Q: The target is a DUF4259 domain-containing protein from Nocardia: MGTWGEGLLDSDGAHDALDGLRDVDSSTAEARVREMCGYLLESEYADCYDAQGVIGIAVLSTHLCAPNPGDTDIDRLAAGIQLTPTPELRLLLLRCLSRIQDPADNEWFDLWEDTGNGVGTEMIRSLDRYRDALAAWPTVSGGVSRS

The starting nanobody, numbered sequentially along its chain, is: EVQLVESGGGVVQPGGSLRLSCAASGFTLSEYFMYWYRQAAGIERELIASILNDGDTFYVDSVKGRFTISRDNSENTMYLQMNSLRAEDTGLYYCAKHDTSAPHFSPGNRDRKFVWGQGTLVTVSS

Here is the predicted structure of the unmutated complex.
Amino acid sequence: MGTWGEGLLDSDGAHDALDGLRDVDSSTAEARVREMCGYLLESEYADCYDAQGVIGIAVLSTHLCAPNPGDTDIDRLAAGIQLTPTPELRLLLLRCLSRIQDPADNEWFDLWEDTGNGVGTEMIRSLDRYRDALAAWPTVSGGVSRS
Amino acid sequence: EVQLVESGGGVVQPGGSLRLSCAASGFTLSEYFMYWYRQAAGIERELIASILNDGDTFYVDSVKGRFTISRDNSENTMYLQMNSLRAEDTGLYYCAKHDTSAPHFSPGNRDRKFVWGQGTLVTVSS
């Protein structure tokens, strides 16, 4: 049985986004993530390909923060990626997940929902684990700015 | 009509400074993510700096500490202050904003999802 990470990485958008981060330095990887996140957040309509890409980045970032033993698919896709999920980058990703979890004007949601039986809602809920992980890390209350 | 106009480029010695301007019209600049790109001859445009609508800034390592992005909301203008310029900073500098006016069904135009200015040339040479 696949994990939420495996199902969320089964897209061209996610693989292309991760490929675009491979074999570049950390600063360049962050620049590319910020470009993709910014486009998603400012688009009136959330494009499925762009949403898939940002979902892939969010799954990767959660893995980098808290690696899950036995998740060999994300380990393979993360090979050669030097992204550092700084607090600021994690906040940007949380904004993106909030956008993707909003069904309004959302091609990613619409395509899943068109398969029937509430699948769009299930896909939205599948992102909760990654949102929660990014929001919680680091969870130490002293000395860390969240703004 | 959304427009971006860059200015402030020129010829400067290594170690010198320039301040680029990006005048925006047709939208309120502070409500959007804004970007600076540069393009050296024969190379793809590269992102060098950005400023989010909440004021958060980002710089690539090659310019960090030397370049500063800022904006003046009363003039609807973004700036790039460039200090300690080097020969490798030579290129055409663009400001950019995401193109959110594109139709929902515009497949195949995903690589060019920005509104660009015409660019301003910066030449760093002795």

A: All structures and effects here come from a prediction model rather than measurement, and real binding may differ.

Q: Binder Phe58, in CDR2, rests against target Glu30, Ala31 and Arg34. After mutating phenylalanine 58 to asparagine, how well does the nanobody bind?

A: Probably far less well than before. The mutant has no reliable predicted pose, perhaps because a small polar amide cannot replace a broad ring lying on the target helix.

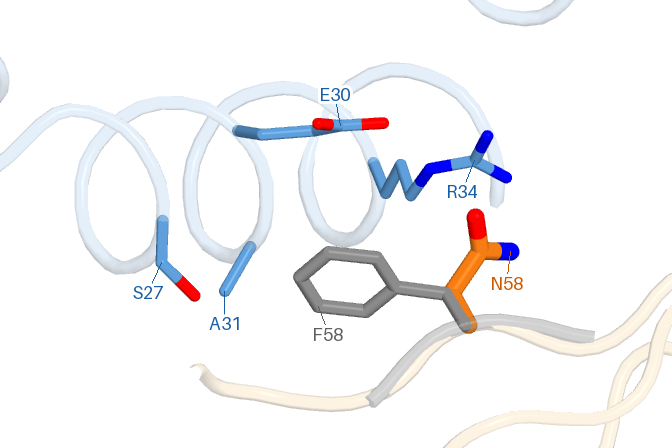
Phenylalanine 58 (gray) to asparagine (orange), overlaid on the earlier pose, with target Glu30, Ala31 and Arg34 (blue). These views use one predicted model apiece and draw its polar contacts as dashes; the description keeps to bonds found in a majority of the models.

Q: True or false: mutating that same phenylalanine 58 to proline weakens binding.

A: True, it is predicted to be much weaker. Again no dependable pose emerges. Proline likely gives up the aromatic packing and may also distort the backbone.

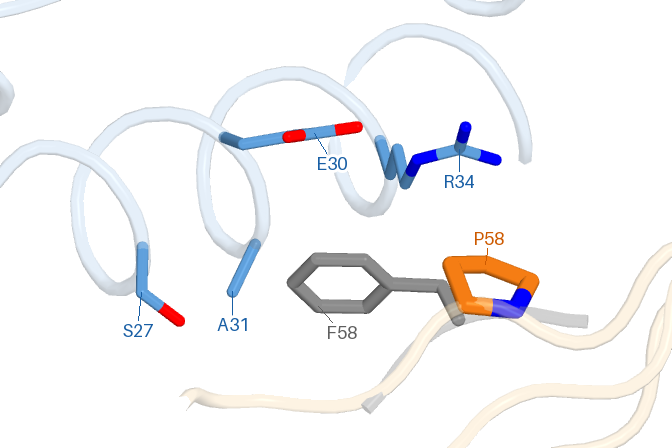
Phenylalanine 58 to proline, overlaid on the earlier pose, with target Glu30, Ala31 and Arg34.

Q: In CDR1, Phe33 contacts target Gly38, Leu41 and Glu42, with a backbone hydrogen bond to Glu42. Does phenylalanine 33 to tyrosine improve, impair or maintain binding?

A: It likely impairs binding severely, and the mutant cannot be placed with confidence. The added hydroxyl may be too polar or bulky for this patch.

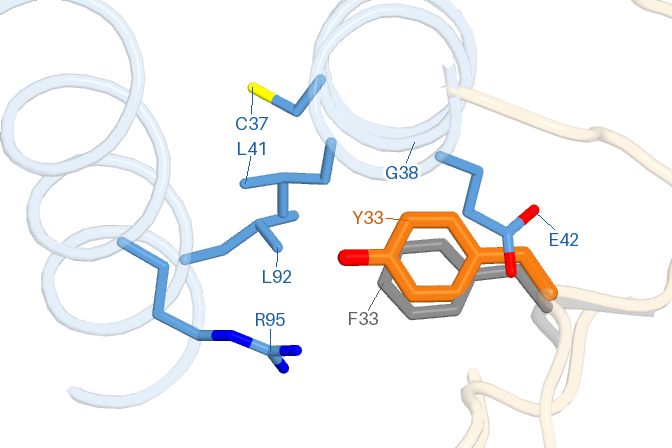
Phenylalanine 33 to tyrosine, overlaid on the earlier pose, with target Gly38, Leu41 and Glu42.

Q: Binder Tyr35, also in CDR1, grazes target Arg34, Glu35 and Gly38. Does the tyrosine 35 to arginine mutant show enhanced affinity?

A: No, predicted affinity is greatly diminished, and the pose is uncertain. A long, positive side chain may be unwelcome beside target Arg34.

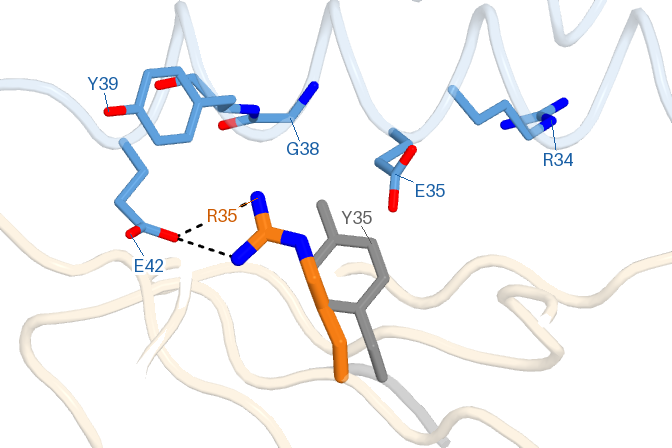
Tyrosine 35 to arginine, with target Arg34, Glu35 and Gly38.

Q: Asn53, in CDR2, only brushes target Arg95. If we mutate asparagine 53 to aspartate, should we expect improvement?

A: Yes, improvement is expected, and this mutant becomes the baseline. Asp53 forms a salt bridge with target Arg95, adding a complementary charge with little change in size. That probably outweighs two lost contacts, binder His98 with target Glu42 and binder Phe114 with target Glu35.

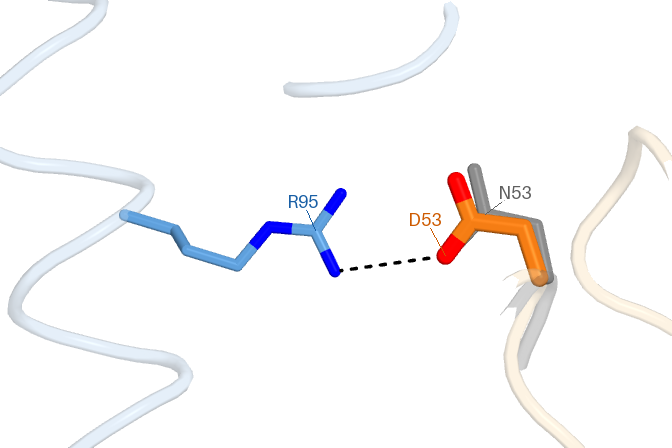
Asparagine 53 to aspartate, with target Arg95.

Q: Arg110, in CDR3, has no lasting contact with the target. Imagine the baseline with only arginine 110 to proline added. How does its affinity compare?

A: Predicted affinity is comparable, so the baseline stands. Proline makes no steady contact either, which may explain the tolerance, although binder Tyr35 now leans on target Glu35.

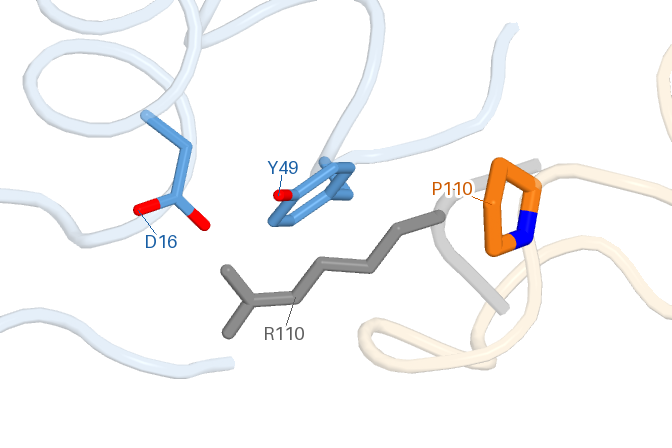
Arginine 110 to proline, with target Asp16 and Tyr49.

Q: Binder Phe33 now reaches target Arg95 as well as Gly38, Leu41 and Glu42. After phenylalanine 33 to glutamate, how well does the nanobody bind?

A: Probably much less well. The backbone hydrogen bond survives, but the ring's packing disappears and a negative charge sits near target Glu42, likely repelling it. New contacts elsewhere, with target Ser27, Tyr39 and Tyr49, do not compensate.

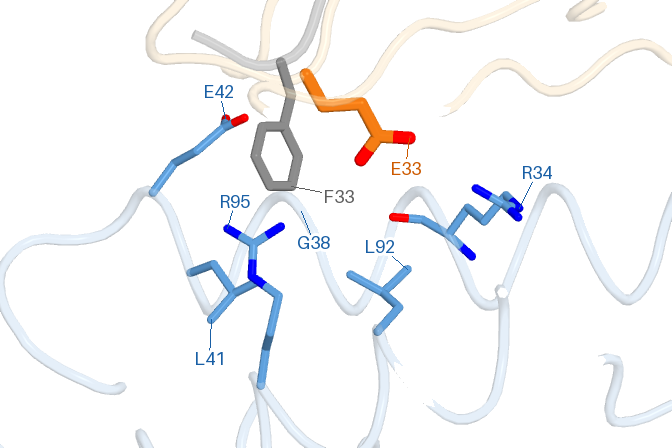
Phenylalanine 33 to glutamate, with target Leu41, Glu42 and Arg95.

Q: Lys113, in CDR3, pairs with target Asp50 in the starting design but merely skims target Tyr39 in the baseline. True or false: lysine 113 to glutamine weakens binding.

A: False, binding is predicted to strengthen, and Gln113 joins Asp53 in the baseline. Glutamine also just skims Tyr39, so the contacts do not explain the gain. Shedding an unpaired charge may help.

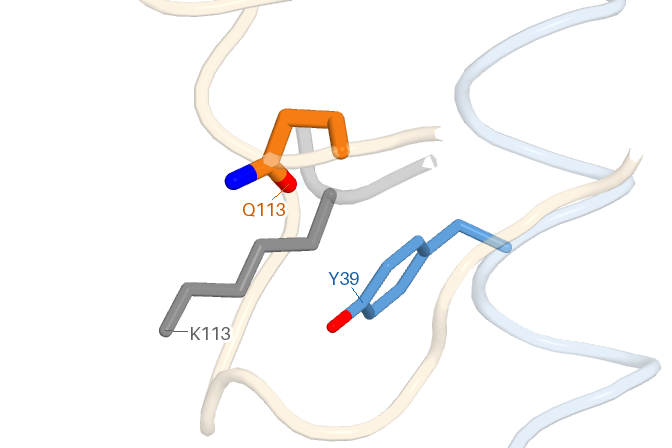
Lysine 113 to glutamine, with target Tyr39.

Q: In this baseline, binder Phe33 adds target Leu92 to its contacts. Does phenylalanine 33 to isoleucine improve, impair or maintain binding?

A: It likely maintains binding, and phenylalanine stays. Isoleucine loses target Leu41, Leu92 and Arg95 but keeps Gly38, Glu42 and the backbone hydrogen bond. Nonpolar character seems to matter more than the ring itself.

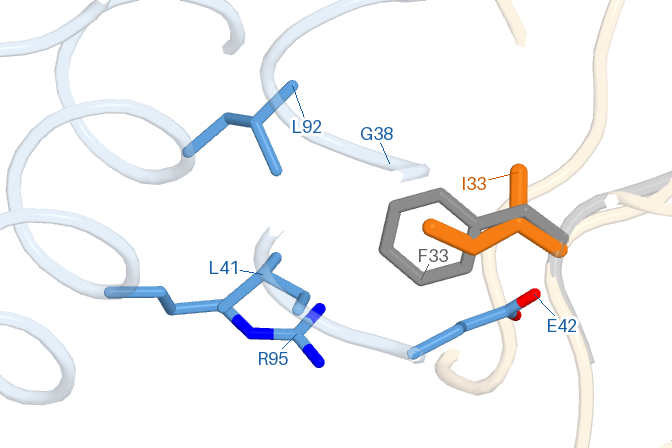
Phenylalanine 33 to isoleucine, with target Gly38, Leu41, Glu42 and Leu92.

Q: His104, in CDR3, lies against target Asp47 and Tyr49. Does the histidine 104 to tyrosine mutant show enhanced affinity?

A: No, modelled affinity is comparable, and the mutation is not kept. Tyrosine meets the same partners, suggesting that either ring serves.

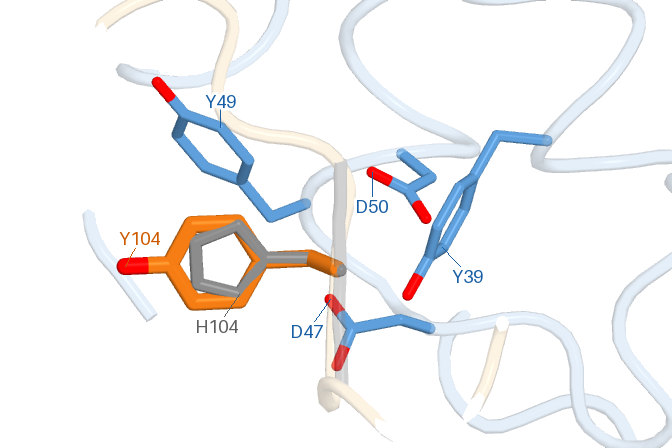
Histidine 104 to tyrosine, with target Asp47 and Tyr49.

Q: His98, in CDR3, nestles against target Glu35, Gly38 and Tyr39, hydrogen bonding to the backbones of Glu35 and Tyr39. If we mutate histidine 98 to serine, should we expect improvement?

A: No, expect a decline. Serine touches only Tyr39 and is probably too short to make those bonds. Binder Thr100 also loses target Tyr39, and new contacts from binder Val60 and Asp99 do not make up the difference.

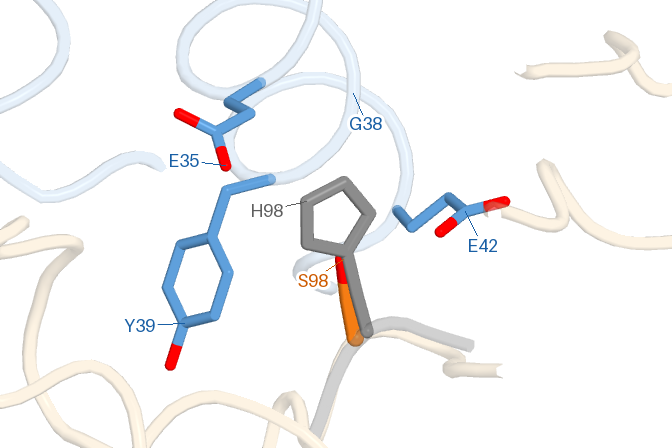
Histidine 98 to serine, with target Glu35, Gly38 and Tyr39.

Q: Binder Gln113 makes only glancing contact with target Tyr39. Imagine changing just glutamine 113 to isoleucine. How does affinity compare?

A: Predicted affinity is far lower. Isoleucine settles against Tyr39, but binder Thr100 loses that residue, and binder Phe105 loses its contact with target Glu35 and its backbone hydrogen bond to target Asp50. A branched, nonpolar side chain may pull CDR3 out of position.

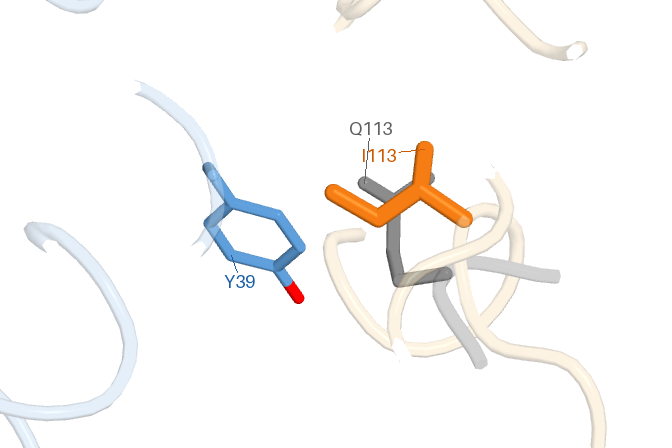
Glutamine 113 to isoleucine, with target Tyr39.

Q: Besides that bond to Asp50, Phe105 in CDR3 sits against target Glu35, Met36 and Tyr39. After phenylalanine 105 to tyrosine, how well does the nanobody bind?

A: Probably about as well as before, so the baseline holds. Tyrosine keeps those contacts and adds a hydrogen bond to target Glu35, while binder Arg110 no longer sits near the like-charged target Arg32. The cost of stripping water from the hydroxyl may cancel any benefit.

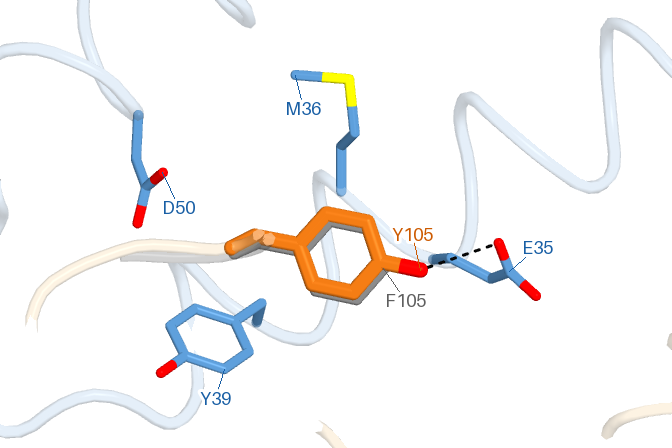
Phenylalanine 105 to tyrosine, with target Glu35, Met36, Tyr39 and Asp50.

Q: Binder Tyr35 still lightly touches target Arg34, Glu35 and Gly38. True or false: tyrosine 35 to asparagine weakens binding.

A: True, weaker binding is predicted. Asparagine has no stable target contact. Binder Tyr37, Leu47 and His98 gain contacts, but binder Thr100 loses target Tyr39. Since arginine also fares badly, the ring may fill space in a way that supports its neighbors.

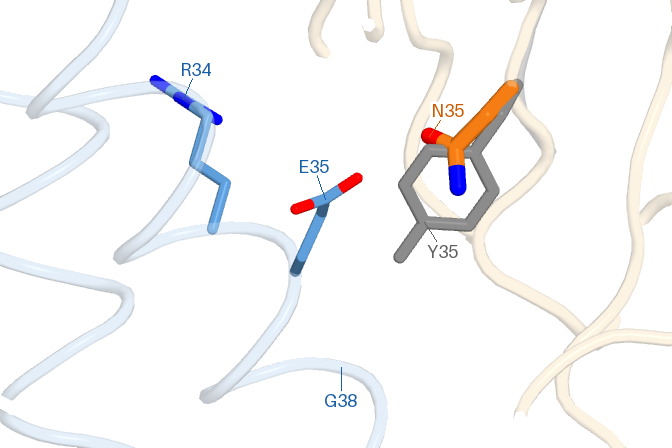
Tyrosine 35 to asparagine, with target Arg34, Glu35 and Gly38.

Q: Binder His98 bonds to the target backbone at Glu35 and Tyr39. Does histidine 98 to arginine improve, impair or maintain binding?

A: It likely impairs binding. Arginine contacts target Tyr39 and hydrogen bonds to target Ser43, but both backbone bonds vanish. Among other shifts, binder Thr100 loses target Tyr39 and Glu42. Histidine apparently fits where serine is too short and arginine too long.

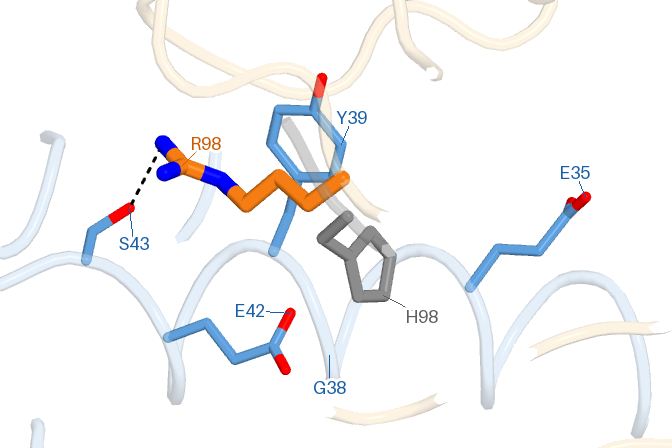
Histidine 98 to arginine, with target Glu35, Tyr39, Glu42 and Ser43.

Q: Binder Phe33 covers target Gly38, Leu41, Glu42, Leu92 and Arg95. Does the phenylalanine 33 to asparagine mutant show enhanced affinity?

A: No, computed affinity is sharply diminished, with no trustworthy pose. A small polar group probably suits this leucine-lined patch poorly.

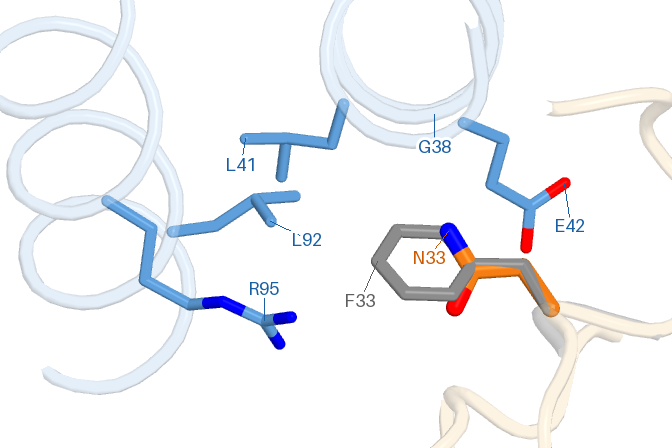
Phenylalanine 33 to asparagine, overlaid on the earlier pose, with target Leu41, Glu42 and Leu92.

Q: Ser101, in CDR3, scarcely reaches target Tyr39. If we mutate serine 101 to tryptophan, should we expect improvement?

A: No, expect no meaningful change, and serine stays. Tryptophan hardly meets Tyr39 either, and binder Thr100 loses target Glu42. The extra bulk probably lies outside the interface.

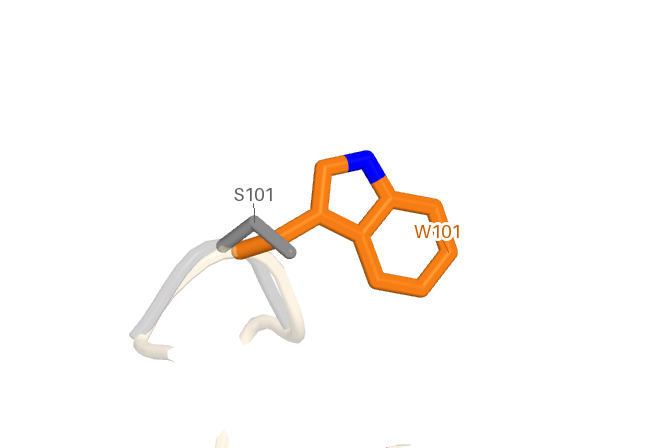
Serine 101 to tryptophan, with no target residue near enough to draw.

Q: Which design is best overall?

A: The one carrying asparagine 53 to aspartate and lysine 113 to glutamine, predicted to bind far better than the start: EVQLVESGGGVVQPGGSLRLSCAASGFTLSEYFMYWYRQAAGIERELIASILDDGDTFYVDSVKGRFTISRDNSENTMYLQMNSLRAEDTGLYYCAKHDTSAPHFSPGNRDRQFVWGQGTLVTVSS

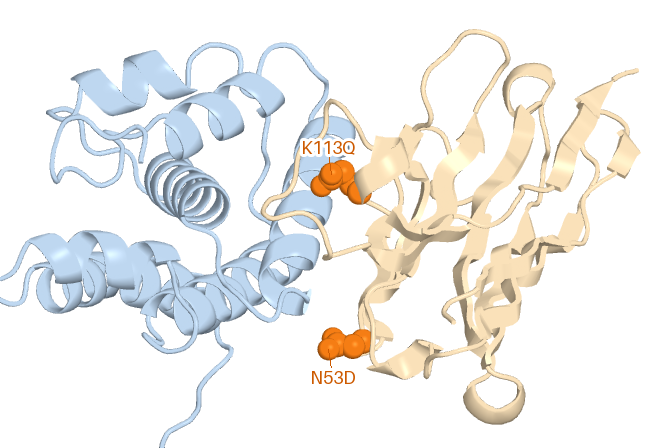
The final complex, with the target pale blue, the binder pale orange, and Asp53 and Gln113 as orange spheres.

Q: What does this target want from a binder?

A: The predictions favor nonpolar packing on its helices: phenylalanine at binder position 58, over target Ala31 and Arg34, and phenylalanine or isoleucine at binder position 33, beside target Gly38. They also favor binder His98 for bonding to the target backbone, Tyr35 despite its light contacts, and neutral, polar Gln113. Acidic side chains suit the target's Arg95 and Arg34, which pair with binder Asp53 and the untested Asp56. Binder position 104 accepts histidine or tyrosine, and 105 phenylalanine or tyrosine.

The predictions disfavor polar or charged groups at binder position 33, even tyrosine's hydroxyl, along with isoleucine at 113 and giving up the rings at 35, 58 or 98.